# Substitutions in an antibody Fv against a bacterial globin

The target was a globin from Alphaproteobacteria.

Target sequence: MATEAPALSPYDRIGGREVLRRITDRFYDLMDTDPAYAELRAMHAPDLSPMREALAGFLSGWCGGPRGWFEANPGKCMMSMHKPFPITRQTATQWADCMSRAIADAAPEDTEVADAMAQVLGQMAKGMARD

Starting Fv: VH: QVQLVQSGAEVKKPGSSVKVSCKASGYPDIYYYYSWVRQAPGQGLEYLGIIDLEDGETNYNEKFKGRVTITADKSTSTAYMELSSLRSEDTAVYYCARSPKFGDISPFQFSVWGQGTMVTVSS VL: DVVMTQSPLSLPVTLGQPASISCRSSQSVTDDYGYKYLYWFQQRPGQSPRRLIYEASRRFSGVPDRFSGSGSGTDFTLKISRVEAEDVGVYYCMQGREDPVTFGQGTKLEIK

Modelled complex:
Amino acid sequence: MATEAPALSPYDRIGGREVLRRITDRFYDLMDTDPAYAELRAMHAPDLSPMREALAGFLSGWCGGPRGWFEANPGKCMMSMHKPFPITRQTATQWADCMSRAIADAAPEDTEVADAMAQVLGQMAKGMARD
Amino acid sequence: QVQLVQSGAEVKKPGSSVKVSCKASGYPDIYYYYSWVRQAPGQGLEYLGIIDLEDGETNYNEKFKGRVTITADKSTSTAYMELSSLRSEDTAVYYCARSPKFGDISPFQFSVWGQGTMVTVSS
Amino acid sequence: DVVMTQSPLSLPVTLGQPASISCRSSQSVTDDYGYKYLYWFQQRPGQSPRRLIYEASRRFSGVPDRFSGSGSGTDFTLKISRVEAEDVGVYYCMQGREDPVTFGQGTKLEIK
Repeated sequence: MATEAPALSPYDRIGGREVLRRITDRFYDLMDTDPAYAELRAMHAPDLSPMREALAGFLSGWCGGPRGWFEANPGKCMMSMHKPFPITRQTATQWADCMSRAIADAAPEDTEVADAMAQVLGQMAKGMARD
Repeated sequence: QVQLVQSGAEVKKPGSSVKVSCKASGYPDIYYYYSWVRQAPGQGLEYLGIIDLEDGETNYNEKFKGRVTITADKSTSTAYMELSSLRSEDTAVYYCARSPKFGDISPFQFSVWGQGTMVTVSS
Repeated sequence: DVVMTQSPLSLPVTLGQPASISCRSSQSVTDDYGYKYLYWFQQRPGQSPRRLIYEASRRFSGVPDRFSGSGSGTDFTLKISRVEAEDVGVYYCMQGREDPVTFGQGTKLEIK
């Protein structure tokens, strides 16, 4: 059979490190400043800098990009990555909305992948919610 | 932007078959579902079925099971829909639409639609 | 099959005024985790359909913010806050929870 062309990873299609960084920075900027996310913001420490780095690193590996954060932090579990995910219906909805806006504001060129990413991340957040 | 380019219009006699193609422009990519939806003149949308381009798995609307066959050539990112035992009520525009695969979420985003293929069934 | 019922089927609207389209499903399209498999599509005259809304209320990329969706259970609504000339066309709701996916009959939006 003819060889199949290799598919680009979601990481490459979303725009790689630069776009993922814009997404994560925008996500936390929105959470920090928009009153619509006040309940979600209250779950986070006053300094969001560690969360910005953690989420960017997680998304990179999750999308099939470089796993540098995981490799630079050997022995760390997904528990610290788990903390950004909300645990109530209300905060899960705020998280999903905030992430969807952040992806849109970062304006990735491949909108098929961007919309799919927003949907999957929103479903993950809602799947973790406890009423 | 990716375009889904469908094969040209067809005129068919009752009892015959039609096979419509749907090819994605640009570099082939296998991480998509391809769906077929038809629209009779002046009518709404009707789902026919779906194929997973990566593994070839299909699911058909029960209404068309036994008459519809959806296949794909993943080396060219081309999906095909064949409808057999054609009747006059099968006269419609046949659309393909694709949805990205990403996790286990719904395969029905219909992110890109083909231009449509008019199939006319008449004596 | 899940029957999707839209109303109205014909919707004449004055340019710049709001429009509202109802969609009712014959059974719930929400899963056990609260995800709503309710979509909206637009078909402008002479064009292929295009996606608007997923999960009842979330806009796809490129969809103007004058479009909004809401609803739960079996009752859903698409709203256009200020209708523009380019909004003329037929709007379809679709459920994606139960096999086969099914569409509403369509609502034709016209400028009066």

The largely helical site combined a nonpolar patch around Pro10, Trp62 and Val120 with polar residues including Arg13, Glu112, Asp115, Gln119 and Lys126. Target residues carry no prefix, while H: and L: mark the binder's heavy and light chains, each numbered sequentially. All structures and binding outcomes here were predicted in silico, not measured.

## H:p.Phe102Val

With H:p.Phe102Val introduced, predicted affinity rose sharply over the start. In CDR-H3, valine kept phenylalanine's contacts with Pro10, Trp62 and Met117 but gave up Val113, Ala116 and Val120. Meanwhile H:Tyr31 reached Ser9 and Pro10, and H:Ile105 reached Met124, so the smaller side chain may have let its neighbours settle closer. This variant became the current lead.

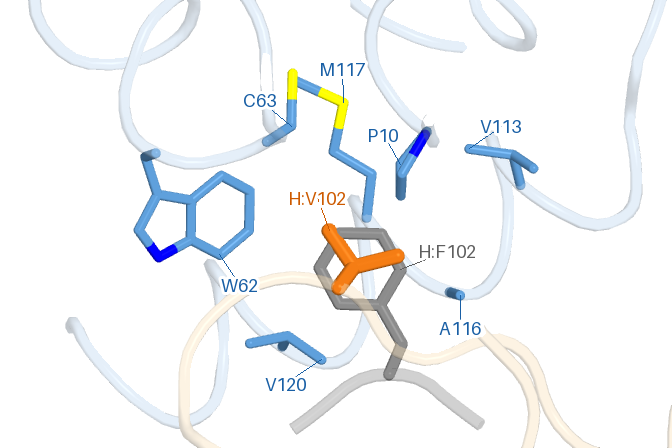
H:p.Phe102Val near Pro10, Trp62 and Met117, with the old side chain gray, the new one orange and target residues blue. Dashes in these pictures mark polar contacts in a single prediction; the text goes by what most predictions agree on, which may be fewer bonds.

## H:p.Pro107Ile + L:p.Tyr33His

This pair seemed to enhance modelled affinity and was carried forward. In CDR-H3, H:Ile107 added Ala116 to proline's contacts with Gln119 and Val120. In CDR-L1, L:His33 stayed against Gly127, gained Lys126 and hydrogen-bonded to the Ala129 backbone. This variant alone could not apportion the credit.

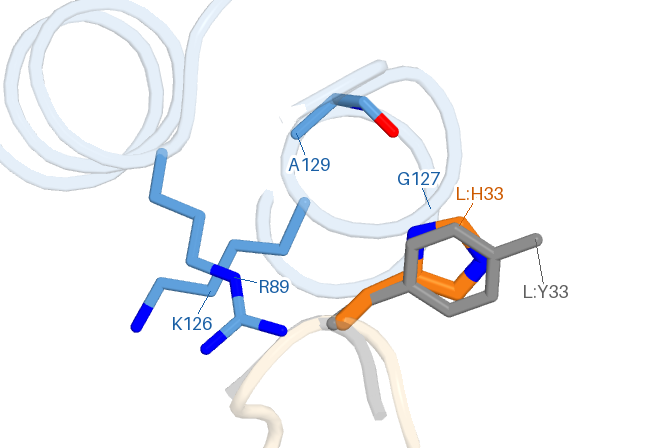
L:p.Tyr33His with Lys126, Gly127 and Ala129.

## L:p.Gly96Ser

L:p.Gly96Ser was expected to improve binding, and it joined the current lead. Neither residue at this CDR-L3 position made lasting contact with the target, although H:Ile105 gained packing against Gln123. Serine, being less flexible than glycine, may have helped indirectly by steadying the loops.

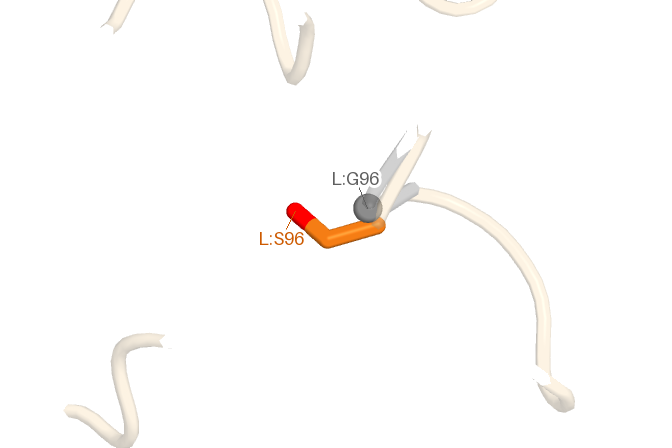
L:p.Gly96Ser, with no target residue close enough to draw.

## L:p.His33Asp

The L:p.His33Asp variant's predicted affinity decreased. Aspartate still lay against Lys126 but formed no salt bridge, and it lost Gly127 and the Ala129 hydrogen bond. Heavy-chain packing also shifted. A nearby opposite charge apparently did not compensate.

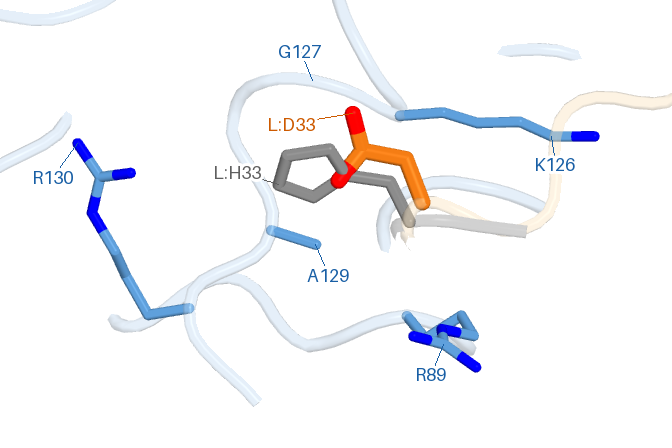
L:p.His33Asp with Lys126, Gly127 and Ala129.

## L:p.His33Tyr

With L:p.His33Tyr introduced, computed affinity held steady, and the current lead kept histidine. Tyrosine covered Lys126 and Gly127 without bonding to Ala129. That bond therefore looked dispensable, suggesting that H:Ile107 had supplied most of the earlier paired gain.

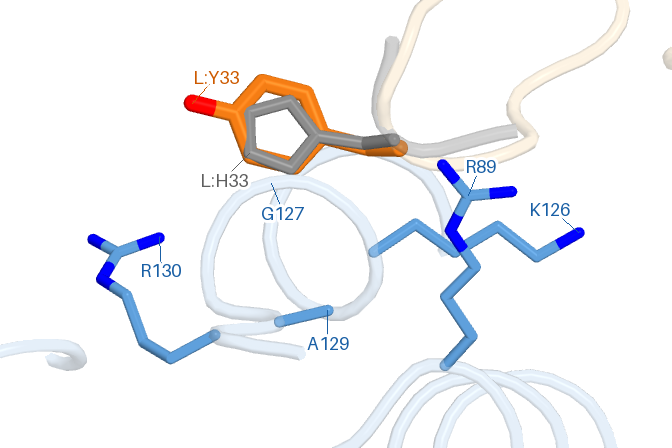
L:p.His33Tyr with Lys126, Gly127 and Ala129.

## L:p.Tyr54Asp + L:p.Glu55Arg

Together, these substitutions seemed to diminish predicted affinity greatly. Framework residue L:Asp54 kept tyrosine's contact with Gln119. In CDR-L2, L:Arg55 traded the salt bridge with Lys126 for hydrogen bonds to Ser100 and the Ala118 backbone, plus contact with Gln119. The lost charge pairing was a plausible cause, though this variant did not isolate it.

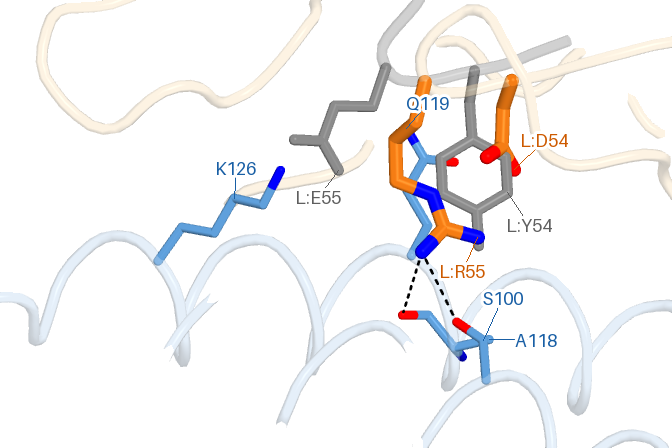
L:p.Tyr54Asp + L:p.Glu55Arg with Ser100, Ala118, Gln119 and Lys126.

## L:p.Tyr54Thr

L:p.Tyr54Thr was expected to weaken binding. Threonine stayed against Gln119 and even added a hydrogen bond to it, but L:Arg58 lost its salt bridge with Asp97 and H:Ile105 left Gln123. The aromatic ring may have supported the surrounding interface.

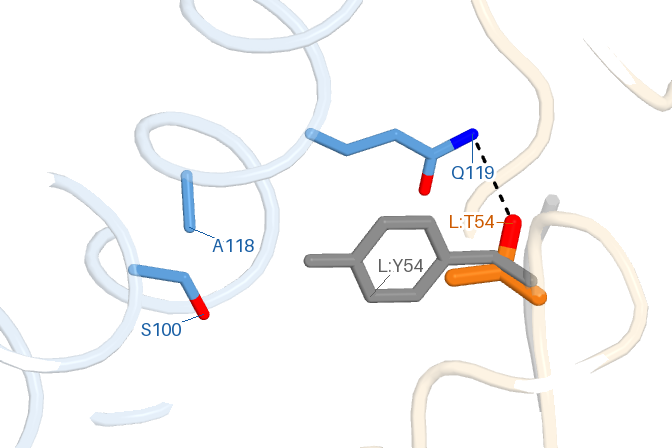
L:p.Tyr54Thr with Ser100, Ala118 and Gln119.

## L:p.Ser61Asn

The L:p.Ser61Asn variant's modelled affinity was maintained, and serine was retained. In CDR-L2, asparagine preserved the Thr111 contact and the backbone hydrogen bond to Asp115. Serine's side-chain bond to Asp115 disappeared, apparently at little cost.

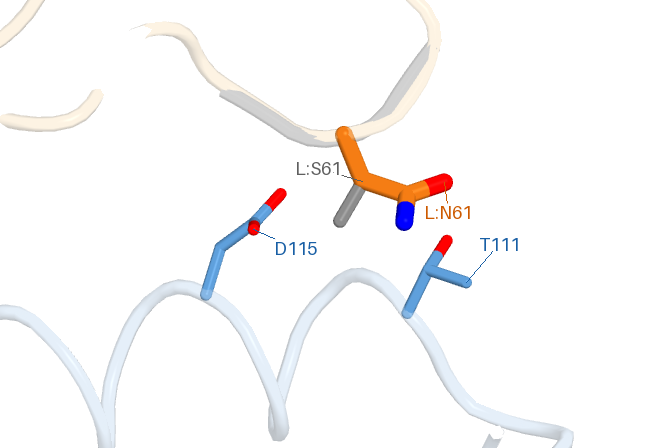
L:p.Ser61Asn with Thr111 and Asp115.

## H:p.Ile30Pro + L:p.Tyr35Ser

With both substitutions introduced, predicted affinity held steady, and neither was kept. In CDR-H1, proline met Ala7 as isoleucine had. In CDR-L1, serine lost tyrosine's hydrogen bonds to Gln119 and Gln123 and only grazed the target, while L:Tyr37 also released Gln123. The contacts did not explain why these losses were tolerated.

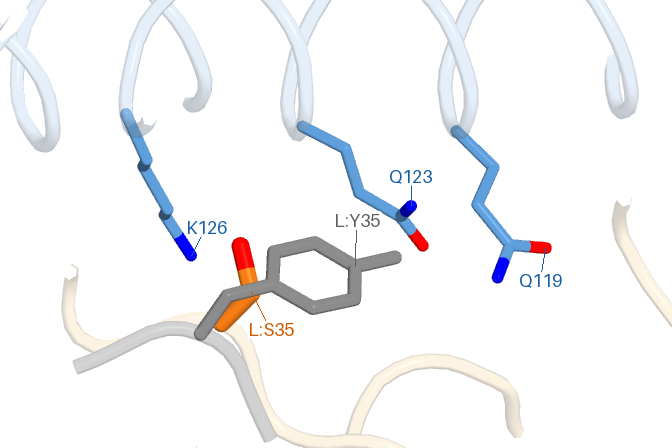
L:p.Tyr35Ser with Gln119, Gln123 and Lys126.

## H:p.Tyr32Glu + L:p.Arg58Ser

This combination seemed to leave computed affinity intact and was not adopted. In CDR-H1, glutamate replaced hydrogen bonds to Arg13 and Glu112 with a salt bridge to Arg13, but sat near the negative Glu112. In CDR-L2, serine removed both the Asp97 salt bridge and a positive charge beside Lys126. Gains and losses may have cancelled.

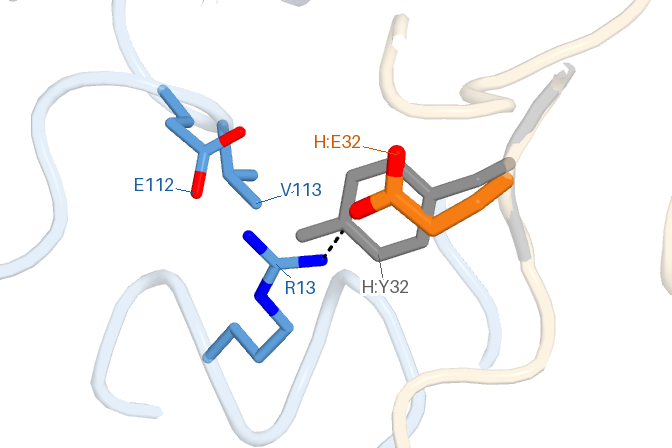
H:p.Tyr32Glu with Arg13, Glu112 and Val113.

## H:p.Val102Phe + H:p.Gln109Asn

These CDR-H3 substitutions were expected to weaken binding. Phenylalanine added Cys63, Val113, Ala116 and Met117, while H:Tyr31 left Pro10 and H:Ile107 left Val120. The shorter H:Asn109 still bonded to Gln119 but lost Asp115 and Ala116. The result fitted the earlier preference for valine, though either change could have contributed.

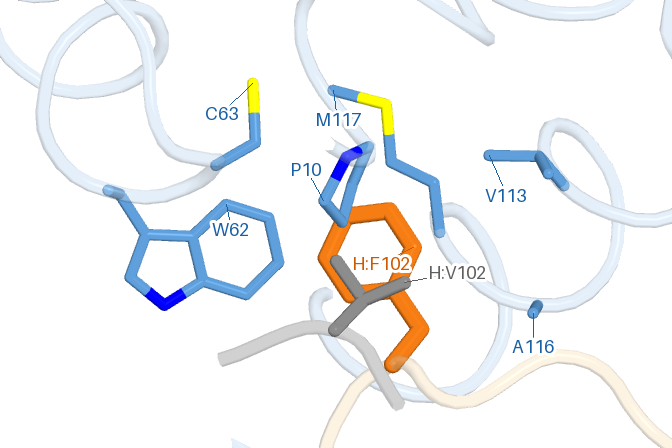
H:p.Val102Phe with Pro10, Trp62, Cys63 and Met117.

## L:p.His33Ser

The L:p.His33Ser variant's predicted affinity decreased. Serine kept Lys126 and gained a backbone hydrogen bond with Arg89, but lost Gly127 and Ala129, and H:Ile105 left Gln123. Like aspartate, it was perhaps too small to span Lys126 and Gly127 as the rings had.

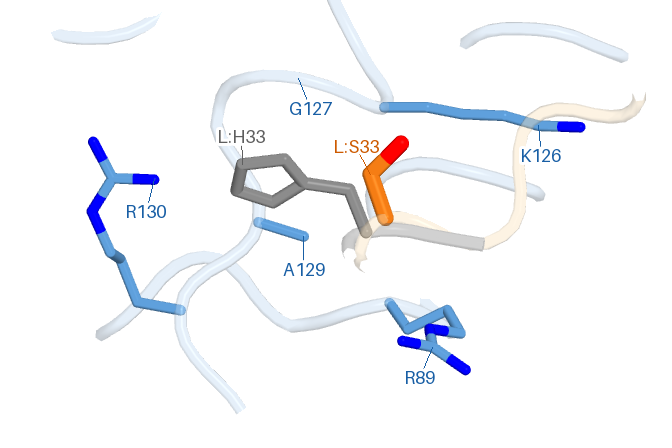
L:p.His33Ser with Arg89, Lys126 and Gly127.

## L:p.Glu55Arg

With L:p.Glu55Arg introduced alone, modelled affinity fell steeply. Arginine forfeited the Lys126 salt bridge and merely brushed Ala96, Asp97, Ser100 and Gly122, while L:Tyr35 lost its bond to Gln119. The reversal thus sufficed for a large loss without L:p.Tyr54Asp, probably because Lys126 favored an acidic partner here.

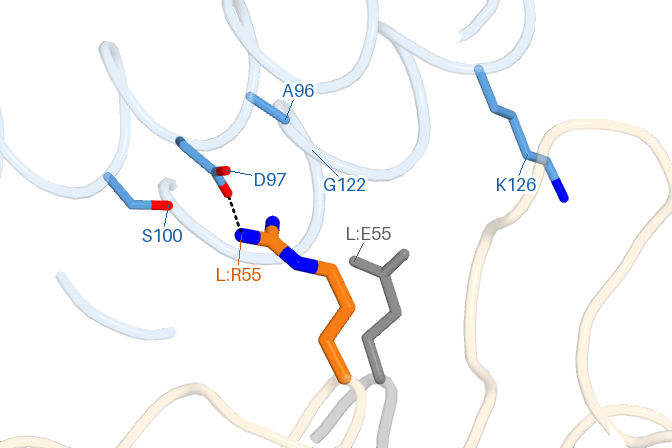
L:p.Glu55Arg with Asp97, Ser100 and Lys126.

## H:p.Gln109Trp + L:p.His33Glu

This pair seemed to diminish predicted affinity severely. H:Gln109 had engaged Asp115, Ala116 and Gln119, whereas tryptophan, possibly too bulky, found no stable contact. L:Glu33 kept only Gly127, and H:Tyr32 lost its bond to Glu112. Each substitution's share remained unresolved.

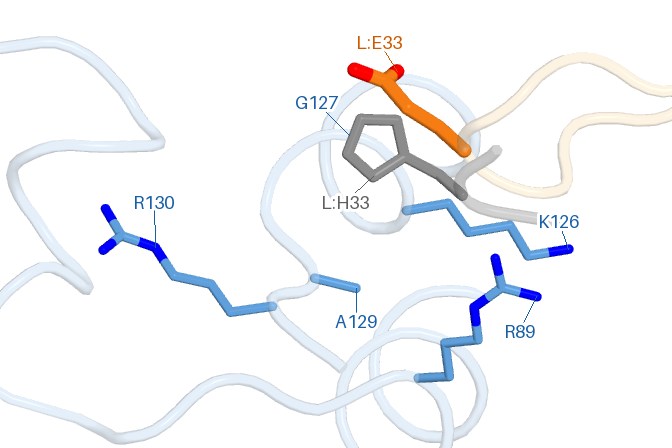
L:p.His33Glu with Lys126, Gly127 and Ala129.

## H:p.Gln109Asn + L:p.His33Tyr

These substitutions were expected to leave binding as it was, and the current lead stood. Asparagine retained only its hydrogen bond to Gln119, and tyrosine covered Lys126 and Gly127 without the Ala129 bond. This tolerance pointed to phenylalanine as the likelier liability in H:p.Val102Phe + H:p.Gln109Asn.

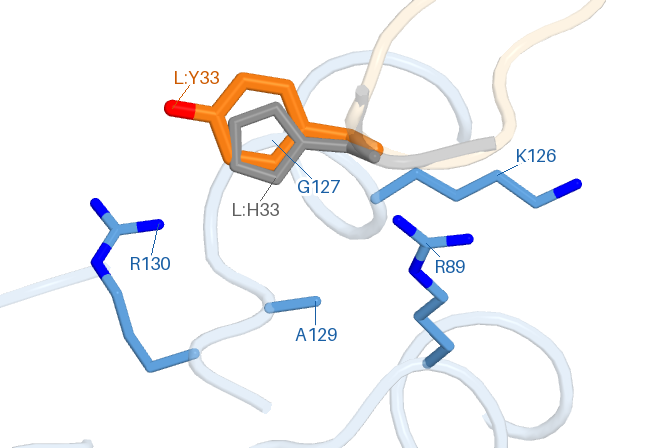
L:p.His33Tyr with Lys126, Gly127 and Ala129.

## H:p.Ile107Leu

The H:p.Ile107Leu variant's computed affinity decreased. Leucine lost isoleucine's hold on Ala116, Gln119 and Val120. Although H:Val102 reached Ala116, H:Tyr31 left Pro10 and H:Ile105 left Met124. Since the two residues are isomers, shape probably mattered more than hydrophobicity alone.

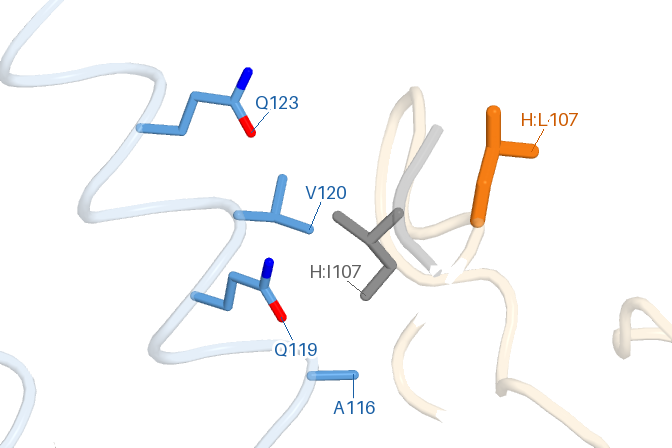
H:p.Ile107Leu with Ala116, Gln119 and Val120.

## H:p.Phe102Val + H:p.Pro107Ile + L:p.Tyr33His + L:p.Gly96Ser

The best design overall carried these substitutions. Its interface was modelled with confidence, and it was predicted to bind far better than the start.

Final Fv: VH: QVQLVQSGAEVKKPGSSVKVSCKASGYPDIYYYYSWVRQAPGQGLEYLGIIDLEDGETNYNEKFKGRVTITADKSTSTAYMELSSLRSEDTAVYYCARSPKVGDISIFQFSVWGQGTMVTVSS VL: DVVMTQSPLSLPVTLGQPASISCRSSQSVTDDHGYKYLYWFQQRPGQSPRRLIYEASRRFSGVPDRFSGSGSGTDFTLKISRVEAEDVGVYYCMQSREDPVTFGQGTKLEIK

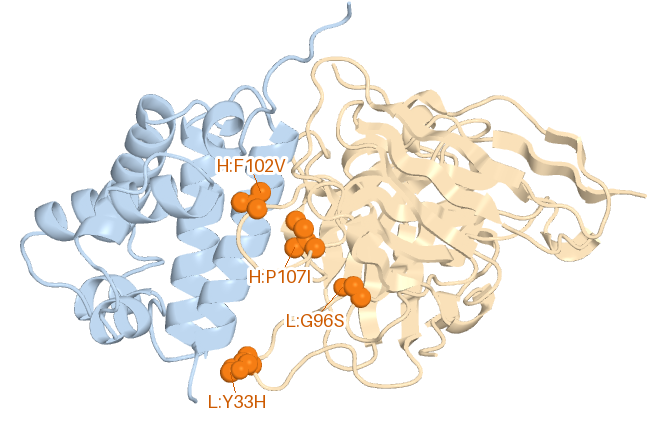
The final complex, with the target pale blue, the binder pale orange and side chains differing from the start as orange spheres.

Against this target's nonpolar patch, the predictions favored compact, beta-branched side chains: H:Val102 on Pro10 and Trp62, and H:Ile107 on Ala116 and Val120. Around Lys126 they favored an acid at L:55 and a histidine or tyrosine ring at L:33. Beside Gln119 they favored tyrosine at L:54 and accepted either amide at H:109, while away from the target they preferred serine to glycine at L:96. H:Asp29, H:Arg98 and L:Arg51 formed salt bridges with Arg13, Glu112 and Asp115 respectively, but were never varied.

The predictions argued against arginine at L:55, phenylalanine at H:102, leucine at H:107, threonine at L:54 and short polar residues at L:33. Tryptophan at H:109 and glutamate at L:33 were strongly disfavored, although only ever tested together.